The target is the central domain of transcription elongation factor S-II (TFIIS) from Saccharomyces cerevisiae, whose residues carry no prefix here: LRDQVLKALYDVLAKESEHPPQSILHTAKAIESEMNKVNNCDTNEAAYKARYRIIYSNVISKNNPDLKHKIANGDITPEFLATCDAKDLAPAPLKQKIEEIAKQNLYNAQGATIERS

The starting binder is an antibody Fv, its heavy (H:) and light (L:) chains each numbered sequentially: VH: QVQLQQSGPRLVRPSQTLSLTCAISGDSVSSSGSRWSWIRQSPSRGLEWLGRTYYKSKWYNDYAVSVKSRITVNPDTSRNQFTLQLNSVTPEDTALYYCARQLRGSNREPLYNFDYWGQGTLVTVSS VL: QSALTQPASVSGSPGQSITISCTGTSSNIGLYNYVNWYQQHPDKAPKVLLYEVSKRPSGVSSRFSGSKSGNTASLTISGLQAEDQADYHCSSYSLRGRYVFGGGTKLTVL

Every structure and every effect on binding described here is predicted by computation, not measured.

## Trial 1: H:R52N, H:Y112K, L:R98H

With H:R52N, H:Y112K and L:R98H, the binder is predicted to bind far more weakly than the starting design, which serves as the reference. Beforehand, H:R52 grazes the target's E18, while H:Y112 and L:R98 hydrogen-bond to the backbones of E18 and N73, respectively. The variant cannot be placed reliably on the target, so its contacts are unknown, and no single replacement can be blamed. All three are dropped.

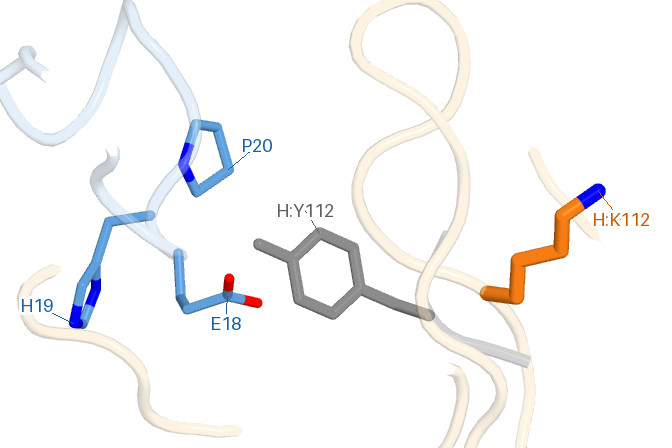
H:Y112K near E18, H19 and P20, with the old side chain gray, the new one orange and the target's residues blue. Each close-up shows one of several predicted models, with close polar atoms joined by dashes; the discussion ignores those that don't recur across predictions.

## Trial 2: H:N61S

H:N61S, in CDR-H2, leaves predicted binding about the same. The asparagine hydrogen-bonds to H69 through its backbone, whereas the serine only brushes H69, K70 and N73. That bond may be worth little, or a new salt bridge between H:R52 and E18 may offset its loss. The reference stands.

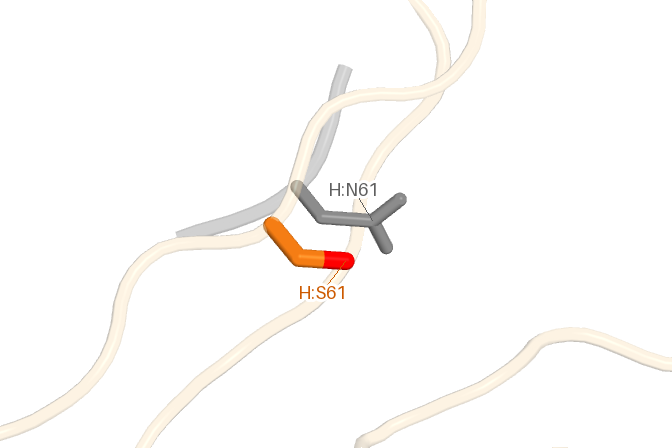
H:N61S, with no target residue close enough to draw.

## Trial 3: H:K56R, L:L95F, L:Y99W

Combining H:K56R, L:L95F and L:Y99W makes no appreciable difference to predicted binding. In CDR-H2, arginine preserves the lysine's salt bridge with E18 and hydrogen bond to the E16 backbone, as suits another long cation, and also reaches the S17 backbone. In CDR-L3, L:F95 still rests against H26 but leaves S23, and neither L:Y99 nor L:W99 holds a contact. The set is not kept.

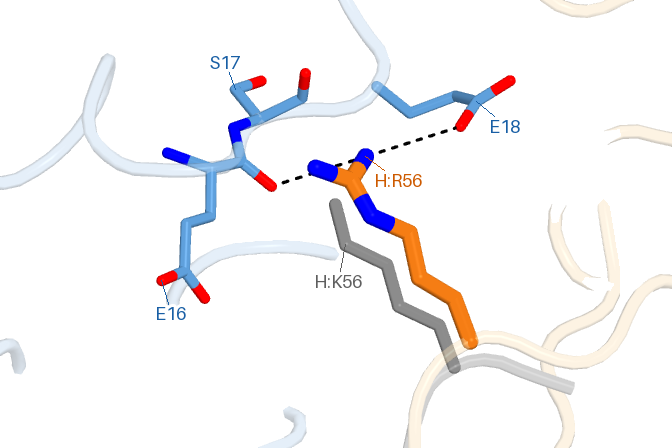
H:K56R beside the target's E16, S17 and E18.

## Trial 4: L:Y34F

The CDR-L1 variant L:Y34F is predicted to bind slightly more weakly and is set aside. Either ring lies against P20, so the local contact does not explain the difference. Elsewhere, the hydrogen bonds from H:N61 to H69 and from H:Y112 to E18 disappear, suggesting that removing the hydroxyl has a small indirect cost.

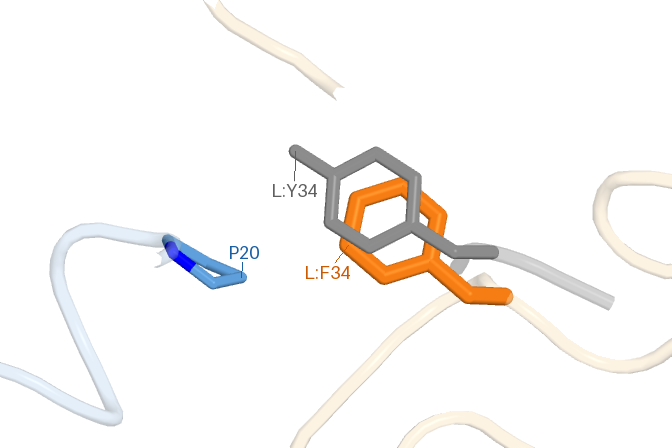
L:Y34F beside the target's P20.

## Trial 5: H:R104K

Predicted binding holds steady with H:R104K in CDR-H3. The arginine lies along E18, forms a salt bridge with it and hydrogen-bonds to the S17 backbone; the lysine only skims E18. A positive charge near this glutamate may therefore matter more than the exact geometry of the guanidinium group. The reference retains arginine.

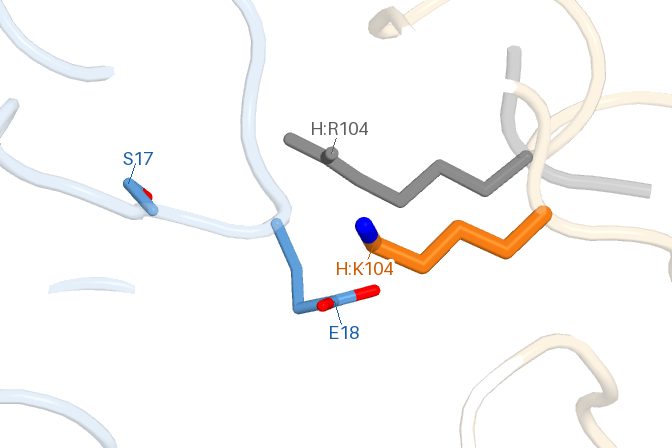
H:R104K with the target's S17 and E18.

## Trial 6: H:K56S, L:Y93R, L:R96Y

A binder carrying H:K56S, L:Y93R and L:R96Y is predicted to bind more weakly. In the reference, H:K56 engages E16 and E18, L:Y93 hydrogen-bonds to H19 and covers P20, and L:R96 meets S23 and N73. No dependable pose emerges for the variant. Losing a cation beside E18 or a ring beside P20 could each be costly, but their effects cannot be separated here, and the set is discarded.

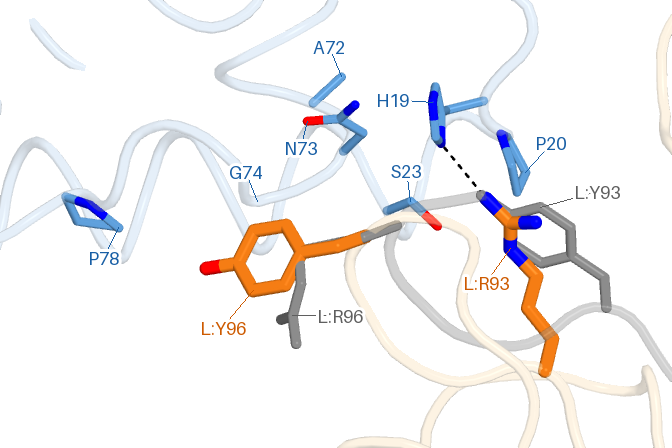
L:R96Y and L:Y93R among target residues including H19, P20, S23 and N73.

## Trial 7: H:S106R, H:P110L, L:R98F

With H:S106R, H:P110L and L:R98F, the design is predicted to bind more tightly and becomes the reference. In CDR-L3, the arginine's hydrogen bond to the N73 backbone gives way to a phenyl ring lying against H19 and N73. In CDR-H3, neither new residue holds a steady contact in this model, although H:P110 had rested on P20. The added aromatic packing is a plausible source of the gain, but the credit belongs to the three replacements together.

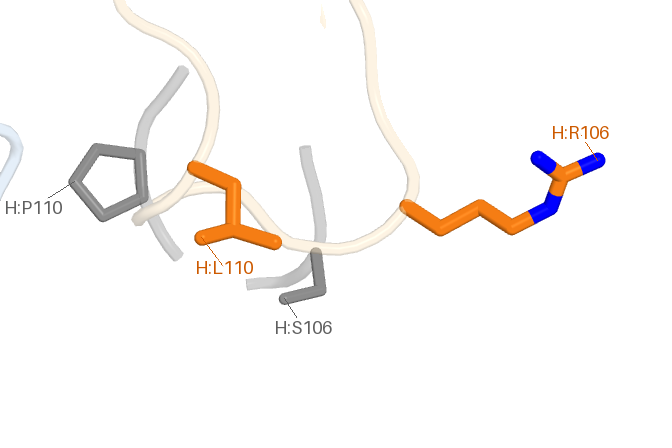
H:P110L and H:S106R, with the old binder laid onto the new pose and no target residue near enough to draw.

## Trial 8: H:Y112F

H:Y112F, in CDR-H3, tightens predicted binding and is carried forward. The hydrogen bond to the E18 backbone is lost, while the ring stays against P20. A hydroxyl must shed water to enter an interface, and this one's hydrogen bond may not repay that cost. The ring's contact with the proline appears to be the useful part.

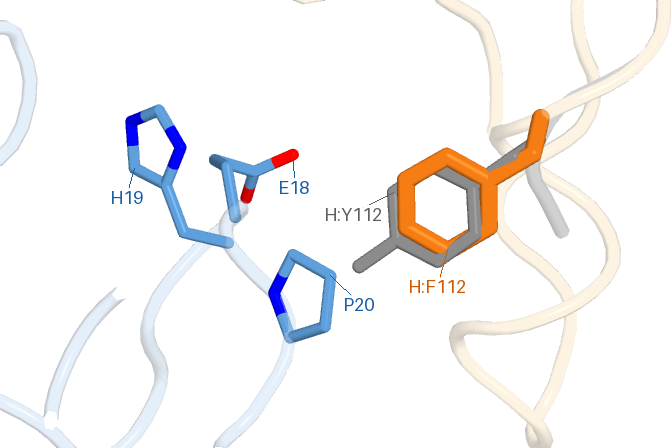
H:Y112F beside the target's E18, H19 and P20.

## Trial 9: H:K56Y

The H:K56Y variant is predicted to bind far more weakly, so lysine stays. Its ammonium group pairs with E18 and donates a hydrogen bond to the E16 backbone; with tyrosine, the complex has no trustworthy arrangement. Since arginine is tolerated in trial 3, the likely requirement is a flexible, positively charged side chain, which a bulky neutral ring cannot imitate.

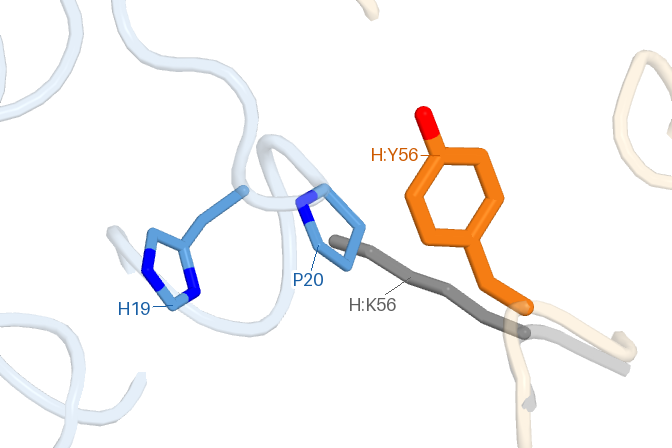
H:K56Y with the target's H19 and P20, the old binder overlaid on the new pose.

## Trial 10: H:Y60L, H:R104Y, H:R108V

Together, H:Y60L, H:R104Y and H:R108V weaken predicted binding and are dropped. H:L60 loses the tyrosine's contact with H69. H:Y104 touches E18 and hydrogen-bonds to the S17 backbone but cannot form the salt bridge, while H:V108 finds new contacts with P20 and P21. The pose also shifts, breaking the hydrogen bonds from H:D62 to H69 and N73. The lost charge near E18 may contribute, though this trial does not isolate it.

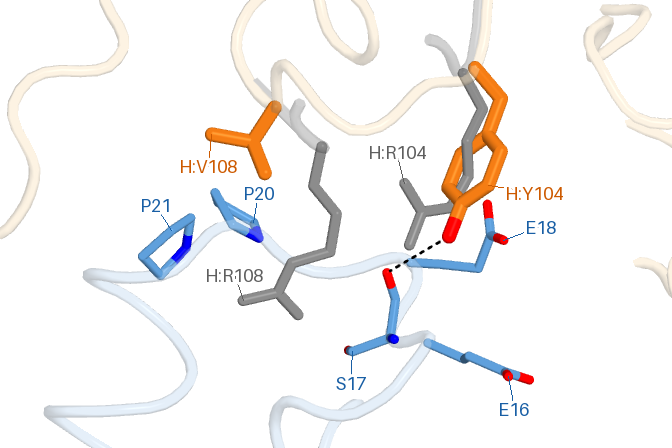
H:R104Y and H:R108V with the target's E16, S17, E18, P20 and P21, the old binder overlaid on the new pose.

## Trial 11: L:F98Y

L:F98Y gives a design predicted to bind more weakly. The phenylalanine sits against H19 and N73, whereas the tyrosine, in a shifted pose, touches and hydrogen-bonds to E115 near the target's C-terminus. The original site perhaps lacks room or a partner for a hydroxyl at the tip of the ring. Phenylalanine is retained.

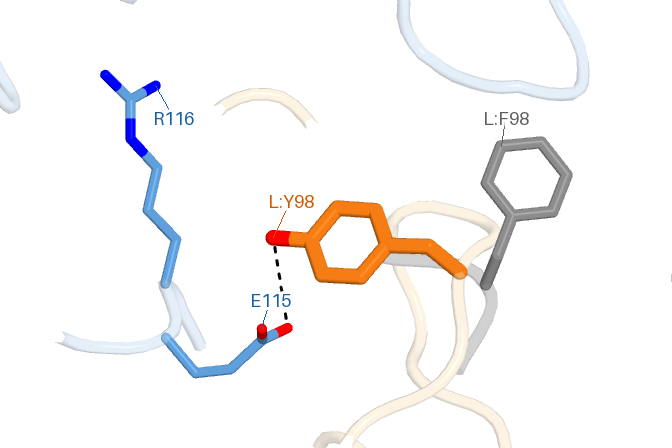
L:F98Y with the target's E115 and R116, the old binder overlaid on the new pose.

## Trial 12: L:L31E

With L:L31E in CDR-L1, the binder is predicted to bind more tightly, and this design becomes the reference. The leucine leans on Q22, while the glutamate scarcely reaches it and gains no salt bridge. The contacts do not explain the improvement. One possibility is that this peripheral position is better off without a large hydrophobic side chain.

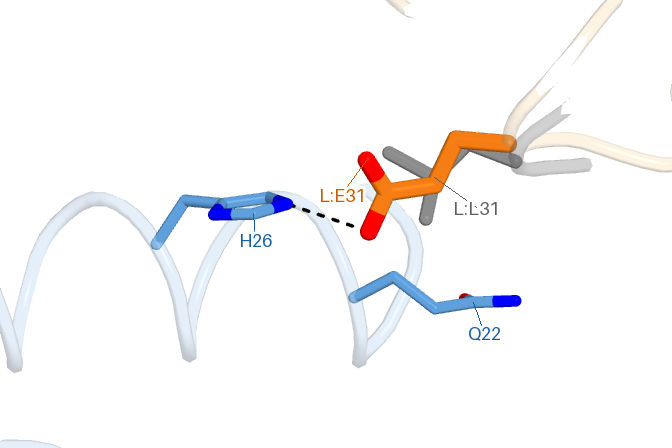
L:L31E near the target's Q22 and H26.

## Trial 13: L:E31G

L:E31G has essentially no effect on predicted binding, and glutamate stays. Both residues make only glancing contact with Q22. Since the whole side chain can go without evident cost, the gain in trial 12 probably owes more to removing leucine than to adding a negative charge.

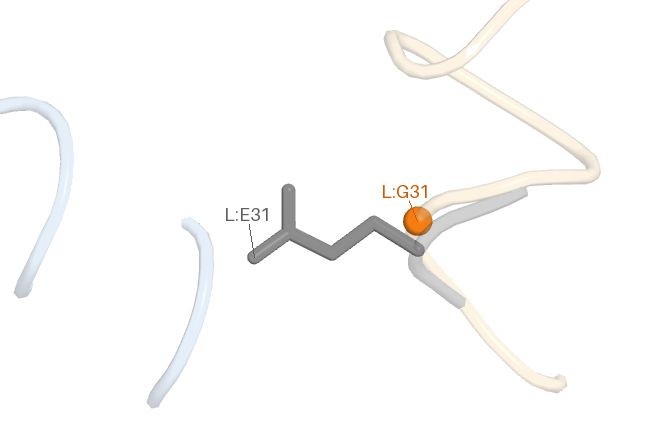
L:E31G in an overlay of the old binder on the new pose, with no target residue close enough to show.

## Trial 14: H:Y60F, L:E31Q, L:R96Y

The combination of H:Y60F, L:E31Q and L:R96Y is predicted to bind about as tightly as the reference. H:F60 keeps the ring contact with H69, and L:Q31 remains at the fringe of Q22. Where L:R96 only grazes the target, the tyrosine hydrogen-bonds to T27 and lies against N73 and G74; H:R108 also gains a salt bridge with E16. These additions bring no net benefit, and the replacements are not adopted.

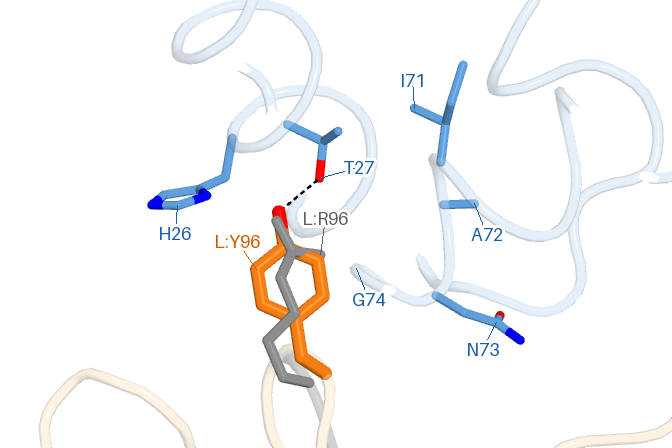
L:R96Y among target residues including T27, N73 and G74, the old binder overlaid on the new pose.

## Trial 15: H:R104N

Predicted binding weakens with H:R104N, so arginine is kept. The short, neutral asparagine gives up both the salt bridge with E18 and the hydrogen bond to the S17 backbone. New contacts from H:Y63 and H:V65 to the target's C-terminal end evidently do not compensate. Set beside the tolerated lysine of trial 5, this suggests that the position needs a long, positively charged side chain.

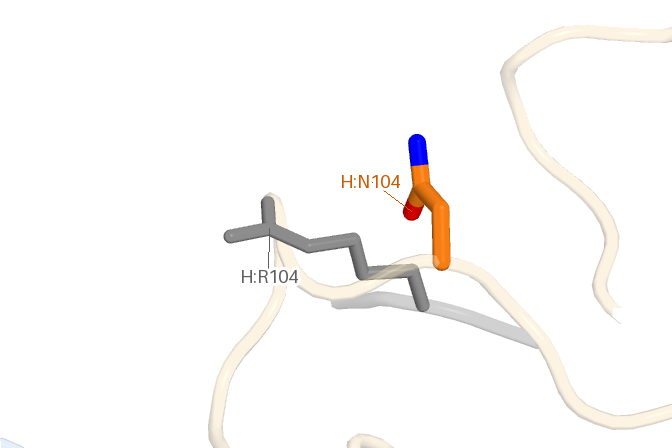
H:R104N, with the old binder laid onto the new pose and no target residue near enough to draw.

## Trial 16: L:E31N, L:L95K, L:F98Q

L:E31N, L:L95K and L:F98Q leave predicted binding roughly unchanged, and the reference stands. L:N31 still skims Q22, L:K95 loosens the leucine's contact with S23, and L:Q98 loses the ring's packing against E18, H19 and N73. Neighbors may compensate, as L:R96 settles against N73 and the L:G97 backbone hydrogen-bonds to H19. In this combination, at least, L:F98 appears dispensable.

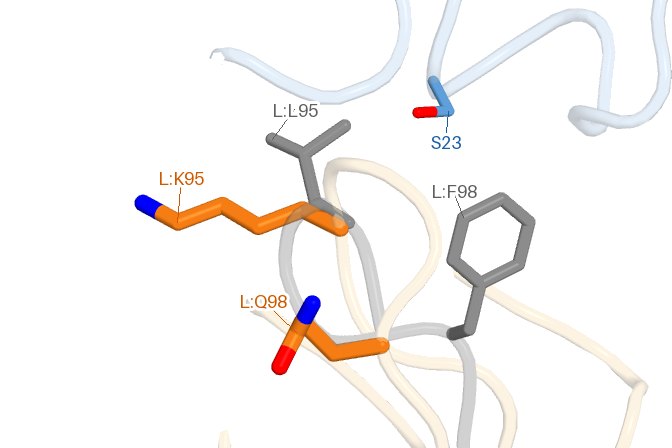
L:F98Q and L:L95K with the target's S23, the old binder overlaid on the new pose.

## Trial 17: H:Y60D

H:Y60D is close to neutral for predicted binding and is not kept. The ring's contact with H69 disappears, and the aspartate puts a negative charge near D66. Both changes look unfavorable, but a new salt bridge from H:R108 to E16 may balance them, or this CDR-H2 position may simply contribute little.

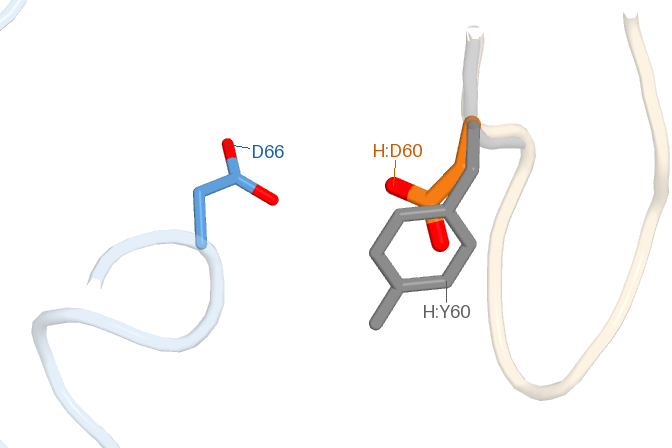
H:Y60D near the target's D66, the old binder overlaid on the new pose.

## Trial 18: L:P57A, L:R96Y, L:F98R

The design with L:P57A, L:R96Y and L:F98R is predicted to bind more weakly and is discarded. Neither L:P57 nor L:A57, in CDR-L2, engages the target. L:Y96 gains packing against N73 and G74, while L:R98 trades the ring's contacts for a hydrogen bond to the N73 backbone. E18 also loses its contacts with H:R52 and H:Y54. The result fits trial 7 in suggesting that phenylalanine suits the site better than arginine, though neither trial isolates that exchange.

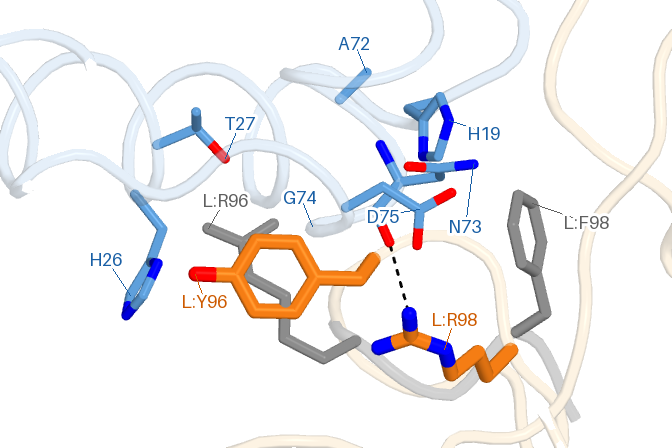
L:R96Y and L:F98R among target residues including H19, N73 and G74, the old binder overlaid on the new pose.

## Trial 19: L:Y93R, L:F98N, L:Y99W

With L:Y93R, L:F98N and L:Y99W, all in CDR-L3, the binder is predicted to bind far more weakly. The tyrosine's contacts with H19, P20 and S23 give way to an arginine hydrogen bond to the E18 backbone. L:N98 loses the ring's packing, and L:W99 adds no contact. The pose shifts, taking H:F112 and L:Y32 off P20, so disruption of the aromatic group around that proline is a likely cause. The reference is unchanged.

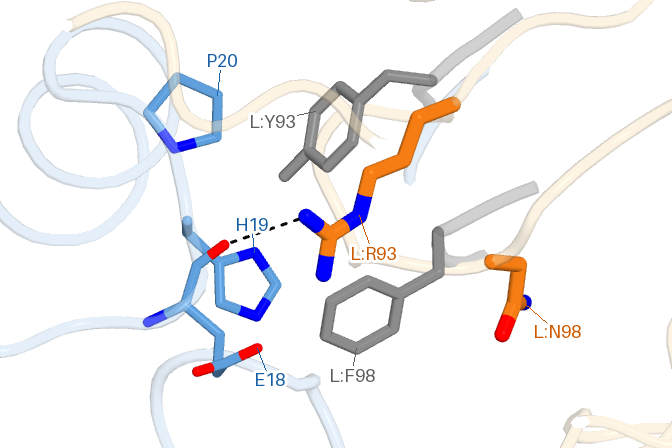
L:Y93R and L:F98N with the target's E18, H19 and P20, the old binder overlaid on the new pose.

## What the predictions favor

The best design is the reference established in trial 12: VH: QVQLQQSGPRLVRPSQTLSLTCAISGDSVSSSGSRWSWIRQSPSRGLEWLGRTYYKSKWYNDYAVSVKSRITVNPDTSRNQFTLQLNSVTPEDTALYYCARQLRGRNRELLFNFDYWGQGTLVTVSS VL: QSALTQPASVSGSPGQSITISCTGTSSNIGEYNYVNWYQQHPDKAPKVLLYEVSKRPSGVSSRFSGSKSGNTASLTISGLQAEDQADYHCSSYSLRGFYVFGGGTKLTVL

It carries H:S106R, H:P110L, H:Y112F, L:L31E and L:R98F and is predicted to bind far more tightly than the starting design, with moderate confidence in the modelled interface.

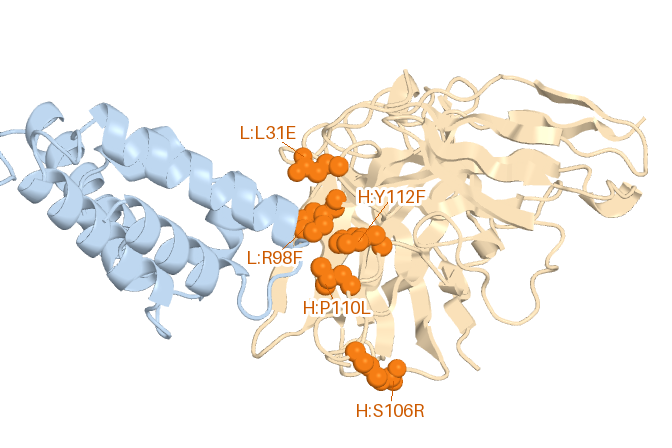
The whole final complex, with the target pale blue, the binder pale orange and the side chains that differ from the start as orange spheres.

The predictions favor positive charge around the target's E18, which forms salt bridges with H:R35, H:R52, H:K56 and H:R104. At H:56 and H:104, either lysine or arginine serves, while the neutral residues tried alone weaken predicted binding.

They also favor aromatic rings around P20, supplied by H:F112, L:Y32, L:Y34 and L:Y93. In the final model, H:L110 lies against E18, H19 and P20, and L:F98 against E18, H19 and N73. Hydroxyls are best judged site by site: phenylalanine is preferred to tyrosine at H:112 and L:98, while tyrosine has a slight edge at L:34.

Farther out, H:K58 pairs with D66, H:K68 pairs with D75, and H:D62 hydrogen-bonds to H69 and N73, although no trial tests these residues directly. H:60 tolerates aspartate, and L:31 accepts small or polar residues, apparently in preference to leucine. The changes to avoid are those that strip the charge from H:56 or H:104, or that disturb the rings around P20, since every combination placing a cation at L:93 or H:112 is predicted to bind more weakly.